User: My target is molybdopterin-guanine dinucleotide biosynthesis protein B from a Bacteroidota bacterium, possibly just one domain of it. Where does my 63-residue minibinder sit?

Target: MKQLPNFLLISGSGQNSGKTTLVCRLISAFKEHHITAVKISPHFHTVDYELPLIEKQDDFVIFREIYADKDKDSSRFLKAGANLVLVVFCKRESLQAAVESLYHHIPPATPVICESGGLALYFKPGLHIFMKKGTPAEKDPVSPPDVSLHFDETETLLRDVSFVNNKWALKKEK

Starting binder: MKIIVKELTQKQKNALANFLVEVYDTDPAYKELFEENGFDEDDFFTADDDELQEQADIYLAVQ

Predicted complex (target, then binder):
């Protein structure tokens, strides 16, 4: 499994688990590091001609988010202070190829914060945070995360996250 | 119509998941129905055979 030490992956168990809010908080907390934020979405047939096209393939597409004021996750990332925001739309079977291509568009030695439900199937991120919703219908993570938490635990988590030597990690015990 | 996910090829499973997420994204009634059953868009990326079977059953139940 390919390693992505500069990727901080945020995934979660369904709607309203707090994934996007945690991404925004991490972007803000690490603003001085010039974060690249990434959203990977499974709906390939959406076309957005208002956004700059970075790459278009038969089974995935990459756009740059340029609007900080729209009602969408990528706009929130930009508003939170991300230096670059990339939006990936891909078919389920193309996620690995989409991430491999995406990586070429990211500035060297750049910390990445990525919201994706499926990236951990194919890659080992530097740090994987899974957001629990706490409901009976809650789905388990597809790969073991480094930490699982509820949204009310995120402020404690933020103190423990580090980016050193091009790698995301949790700080050891205080 | 009845779909048995375990009888599908991997290509057919992928096609089914890609179809269902498009239904989720384009039809507010289906979006609400899937979310009431604990599925969001990322779950169509990651569904194993059992989850994909459940998603397919939800779709077909209102046909």
């Amino acid at each position: 499994m390919k390693q992505l030490p500069n990727f901080l992956l945020i995934s979660g168990s369904g709607q309203n688990s707090g994934k996007t809010t945690l991404v925004c908080r991490l972007i803000s907390a690490f603003k001085e590091h010039h974060i690249t934020a990434v959203k990977i979405s499974p709906h390939f047939h959406t076309v957005d001609y208002e956004l700059p096209l970075i790459e278009k393939q038969d089974d995935f597409v990459i756009f740059r988010e340029i609007y900080a004021d729209k009602d969408k996750d990528s706009s929130r990332f930009l508003k939170a202070g991300a230096n670059l925001v990339l939006v990936v739309f891909c078919k389920r079977e193309s996620l690995q190829a989409a991430v491999e291509s995406l990586y070429h568009h990211i500035p060297p030695a750049t910390p990445v914060i990525c919201e994706s439900g499926g990236l951990a199937l194919y890659f080992k991120p530097g740090l994987h945070i899974f957001m629990k919703k706490g409901t009976p219908a809650e789905k388990d993570p597809v790969s073991p995360p480094d930490v699982s938490l509820h949204f009310d635990e995120t402020e404690t988590l933020l103190r423990d996250v580090s980016f050193v030597n091009n790698k995301w990690a949790l700080k050891k015990e205080k | 119509m009845k779909i048995i996910v375990k009888e599908l090829t991997q290509k057919q499973k992928n096609a089914l998941a890609n179809f269902l997420v498009e239904v989720y994204d384009t039809d507010p009634a289906y979006k609400e129905l899937f979310e009431e059953n604990g599925f969001d868009e990322d779950d169509f990326f990651t569904a194993d055979d059992d989850e994909l079977q459940e998603q397919a059953d939800i779709y077909l139940a209102v046909q």

Advisor: The target site includes a largely nonpolar patch around I40, P42, C90 and L95, histidines H43 and H45, and basic residues such as K19, R92 and K139. All structures and effects here come from a prediction model, with no binding measurements behind them. Each variant is made from and compared with the baseline, the best design so far.

User: What does F45P do? Binder F45, in helix 3, rests against target I40, S41, P42, C90, R92 and L95.

Advisor: Computed binding drops sharply, and the binder has no reliable placement. Proline removes the aromatic ring and may also distort the helix.

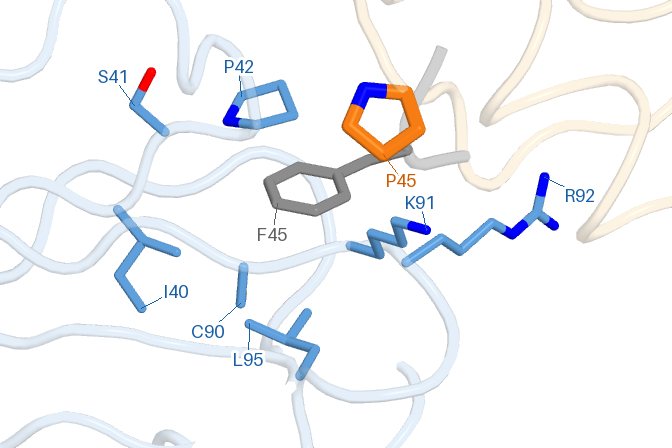
F45P, with the old side chain gray, the new one orange, and target residues including I40, P42 and L95 blue. Only one of the repeated predictions is pictured each time, with dashes for its possible hydrogen bonds; only those that persist from model to model count as bonds in the text.

User: And F44Y? Binder F44 makes a backbone hydrogen bond to target R92.

Advisor: Computed binding goes up, making this the baseline. Y44 trades that bond for contact with target P42, while binder Y24 reaches target H43 and binder D42 bonds to the target G118 backbone. These gains may outweigh lost links to target R92 and K19.

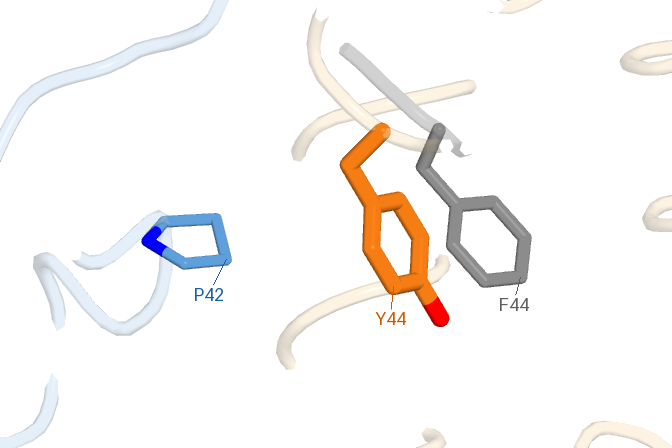
F44Y beside target P42.

User: What about V21T with E22N? In helix 1, V21 touches target P42 and H43, and E22 touches target H45.

Advisor: The pair is expected to hurt badly. T21 keeps P42 but loses H43, and N22 still meets H45. A hydroxyl may suit the ring surfaces less than valine's methyl, though either mutation could be responsible.

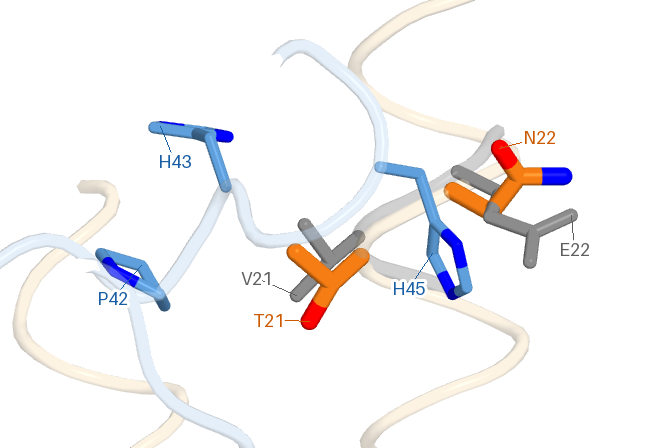
V21T and E22N with target P42, H43 and H45.

User: How about Y44F with D57E? Y44 leans on target P42, while D57 in helix 4 has no lasting target contact.

Advisor: Computed binding goes down. F44 swaps P42 for the backbone bond to target R92, and E57 stays unengaged. The gains at target H43 and G118 also vanish, which suggests the reversion is the cause.

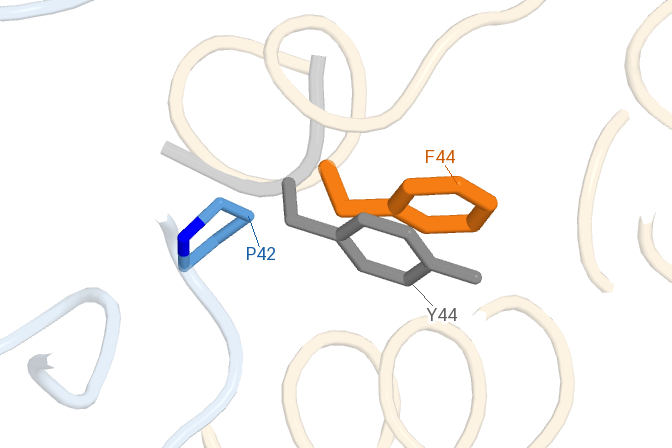
Y44F next to target P42.

User: What happens with D42L? In helix 3, D42 hydrogen-bonds to the backbone of target G117 and G118.

Advisor: It is predicted to be harmful. L42 lies against target S116 instead. A carboxylate can accept hydrogen bonds from backbone amides and leucine's side chain cannot, which may contribute.

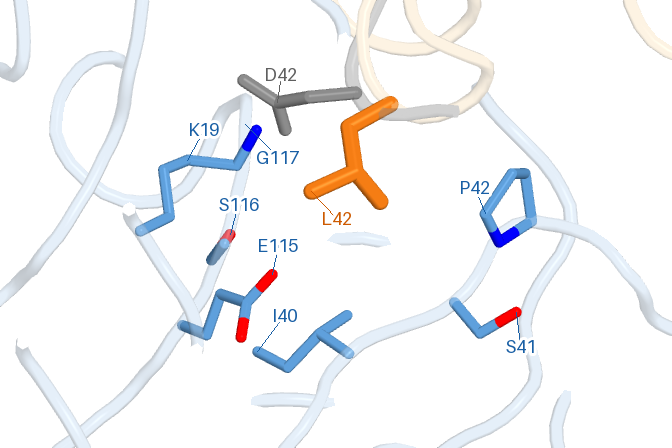
D42L near target K19, S116 and G117.

User: And D42S with K13E? D42 has those glycine bonds, and K13 only grazes target R92.

Advisor: This is expected to hurt. S42 just brushes target K19 and G117, and E13 has no stable partner. Serine may be too short to keep the bonds, but its effect is not isolated.

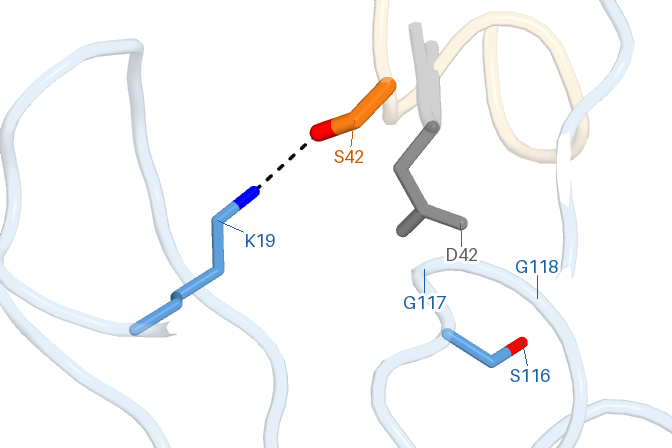
D42S with target K19, G117 and G118.

User: Suppose D42S comes with F39L, where the loop's F39 touches target K139?

Advisor: Computed binding is about unchanged, so the baseline stays. L39 loses K139, and S42 skims target G14 and K19. New contacts, including a salt bridge from binder D40 to target K133, may offset the lost glycine bonds.

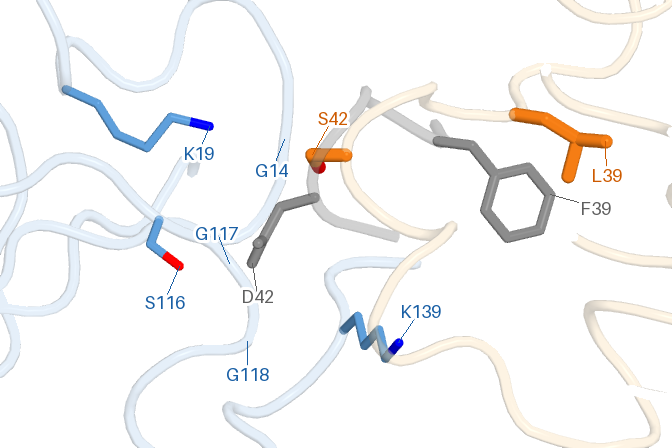
D42S and F39L with target G14, K19, G117 and K139.

User: What about D42N with D43G? Beside D42's glycine bonds, D43 forms a salt bridge with target K139.

Advisor: The variant is predicted to be very harmful, with no dependable docked position. It removes two negative charges near target lysines and puts flexible glycine in a helix; either could matter.

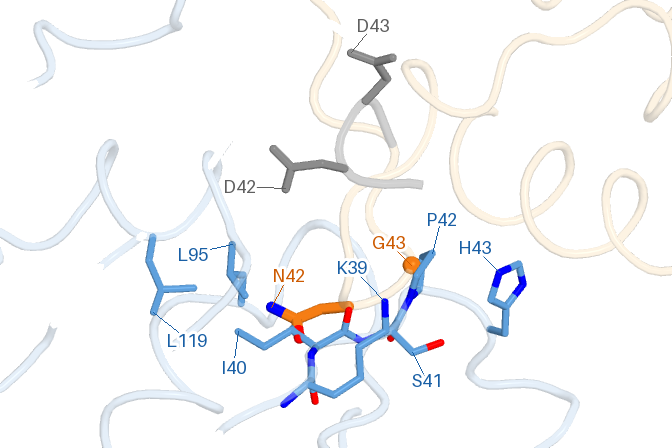
D42N and D43G laid onto the earlier design's pose, with target K39, P42 and H43.

User: And V21R with E41A? Both original residues touch target P42 and H43, and E41 also hydrogen-bonds to H43 and pairs with target K39.

Advisor: Computed binding falls steeply, and the complex becomes uncertain. Arginine may crowd valine's space, while alanine cannot make glutamate's polar contacts.

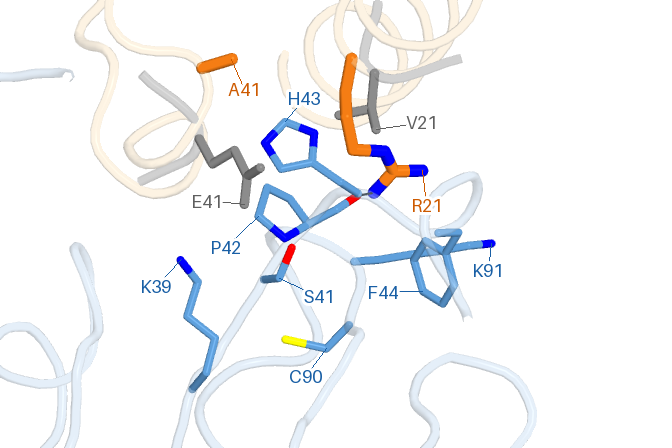
V21R and E41A among target K39, P42 and H43.

User: What does V21A with F45R do? V21 sits on target P42 and H43, and F45 covers the nonpolar patch.

Advisor: It is expected to hurt greatly. No convincing arrangement emerges, plausibly because one hydrophobic contact shrinks while the other gains a charge.

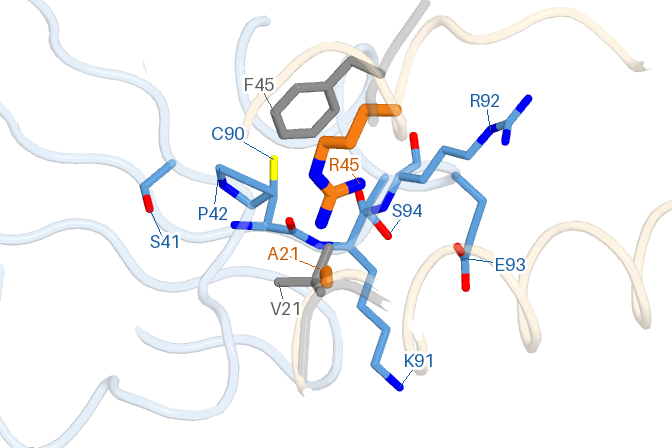
F45R and V21A laid onto the earlier design's pose, with target P42, C90 and R92.

User: How about F39K with F45E? These rings meet target K139 and the nonpolar patch, respectively.

Advisor: Computed binding goes far down. K39 holds no contact. E45 keeps only target P42 and adds a bond to the target G117 backbone, probably a poor exchange for the ring's broad packing, though F39K may contribute.

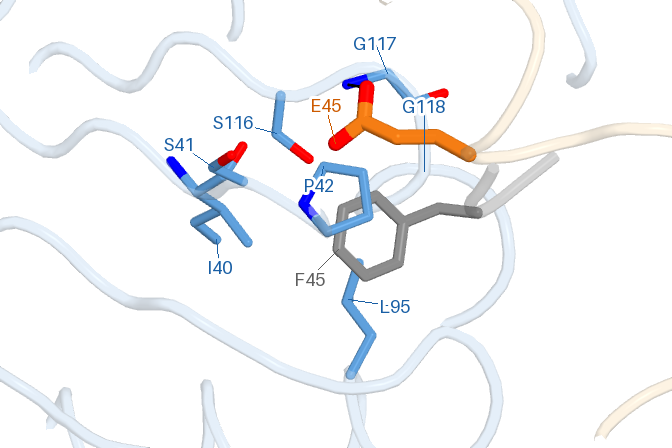
F45E with target I40, P42, L95 and G117.

User: And E41D with Y44F? E41 contacts target K39, P42 and H43, and Y44 touches P42.

Advisor: The pair is predicted to be helpful, and both mutations enter the baseline. D41 loses the K39 salt bridge but keeps P42 and the H43 hydrogen bond. F44 now both touches P42 and makes its backbone bond to target R92, and binder N14 regains its R92 bond. The shorter acid may let phenylalanine settle where only tyrosine did before.

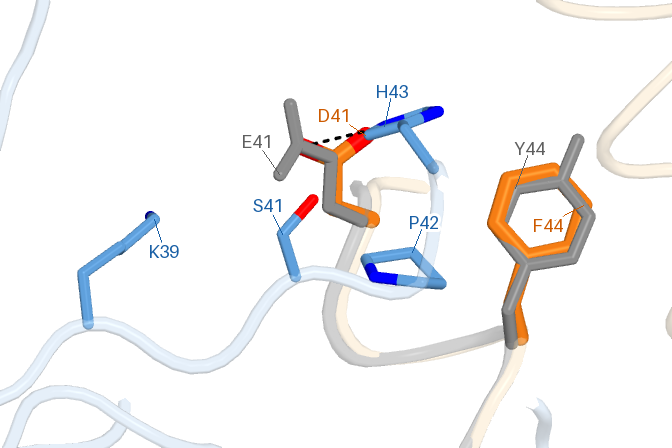
E41D and Y44F beside target K39, P42 and H43.

User: What about D27N? This loop residue has no persistent target contact.

Advisor: Computed binding declines. N27 is also unengaged, but binder N18 and E22 lose hydrogen bonds to target R92 and H45, respectively. The effect seems indirect, and the contacts do not show how it arises.

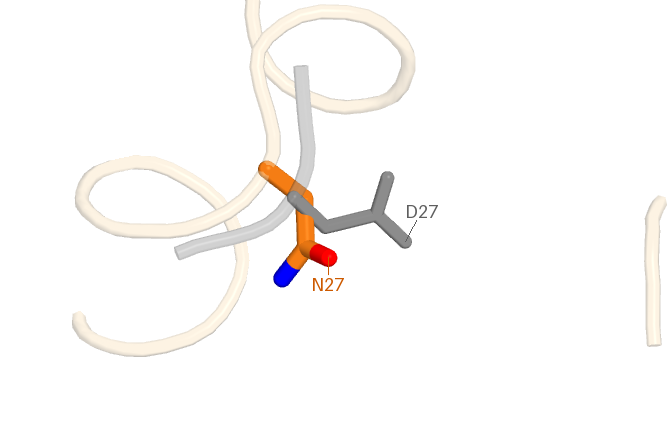
D27N, with no target residue close enough to draw.

User: What of E22Y with F45E? E22 hydrogen-bonds to target H45, and F45 spans the nonpolar patch.

Advisor: Together they are predicted to be strongly harmful. Y22 touches H45 without the bond, and E45 again reaches only target P42 and G117. Losing the ring is the likely common cause, though F45E never appears alone.

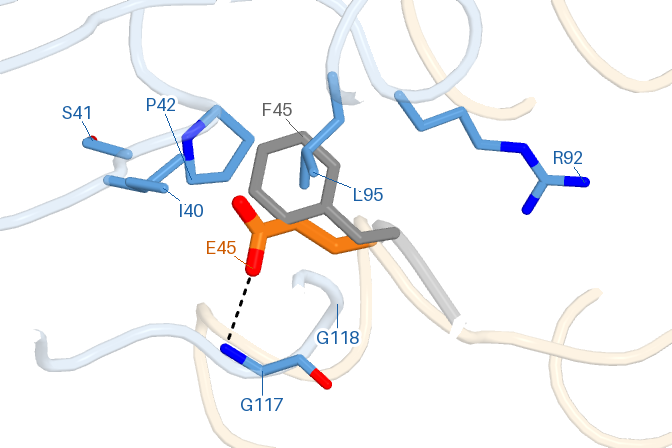
F45E near target P42, R92, L95 and G117.

User: And N18D? In helix 1, N18 touches target K91 and hydrogen-bonds to target E93 and the R92 backbone.

Advisor: It is predicted to be harmless, with no real gain, and is not kept. D18 retains only K91, so those hydrogen bonds appear dispensable.

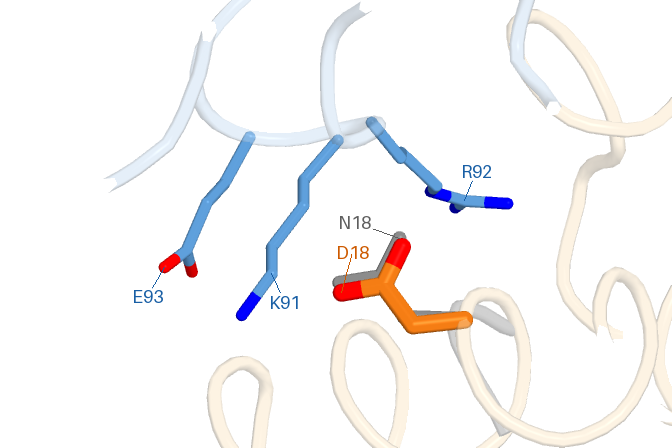
N18D with target K91, R92 and E93.

User: How does A17D with D41T fare? A17 touches target R92, while D41 touches target P42 and bonds to H43.

Advisor: Computed binding holds about level, leaving the baseline in place. D17 still meets R92, and T41 touches H43 without the bond. An acid at binder position 41 seems optional, unless D17 compensates near the arginine.

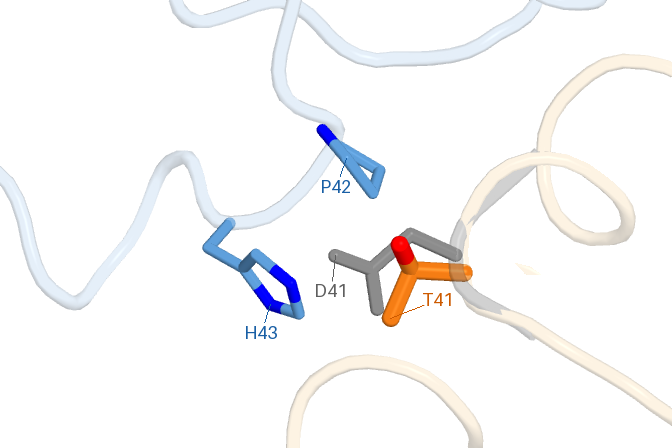
D41T beside target P42 and H43.

User: What about Y24K with D40E? Y24 touches target H43. The loop's D40 touches target G14 and Q15 and forms salt bridges with target K19 and K139.

Advisor: This is expected to help, and it becomes the baseline. K24 leaves H43, while E40 keeps aspartate's contacts and adds a hydrogen bond to the Q15 backbone. Glutamate's longer reach may explain the gain, but the two mutations are not separated.

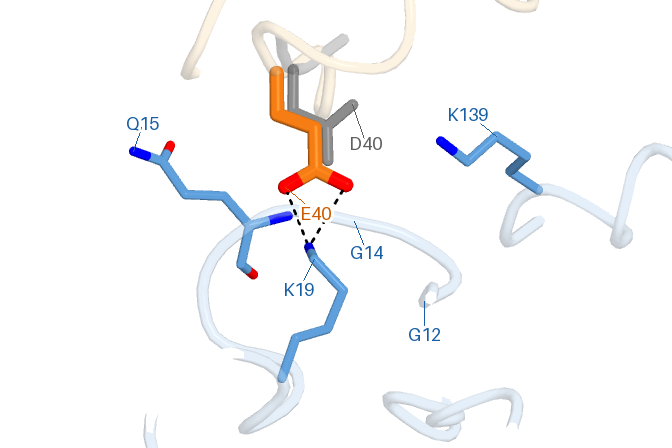
D40E with target G14, Q15, K19 and K139.

User: Which design is best overall?

Advisor: That baseline, whose computed binding is far above the start's, with a confidently predicted interface. It carries Y24K, D40E and E41D, with position 44 back to phenylalanine.

Final binder: MKIIVKELTQKQKNALANFLVEVKDTDPAYKELFEENGFEDDDFFTADDDELQEQADIYLAVQ

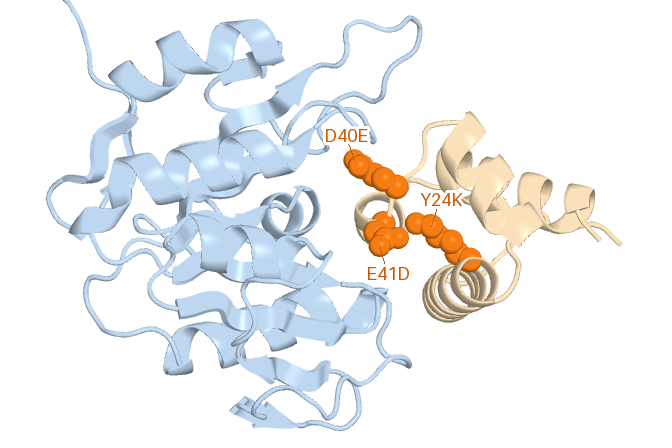
The final complex, with the target pale blue, the binder pale orange and side chains that differ from the start as orange spheres.

User: What does this target want from a binder?

Advisor: The predictions favor a hydrophobic core contact bordered by acids. Binder F45 covers the patch around target I40, P42, C90 and L95, supported by nonpolar V21 and an aromatic residue at 44 that reaches target P42. Whether tyrosine or phenylalanine does better there seems to depend on its neighbors.

Along the binder's acidic stretch, they favor glutamate at 40 for target Q15, K19 and K139, and aspartate at 41 for target H43, at 42 for the target glycine backbones, and at 43 for target K139. Much of this evidence, like that for V21, comes from paired mutations. Binder positions 17, 18 and 41 show some tolerance.

The predictions argue against proline or a charge at binder 45, replacing V21, leucine at 42, and removing the acids at 42 and 43 together. They also favor keeping binder D27, even though it has no lasting contact with the target.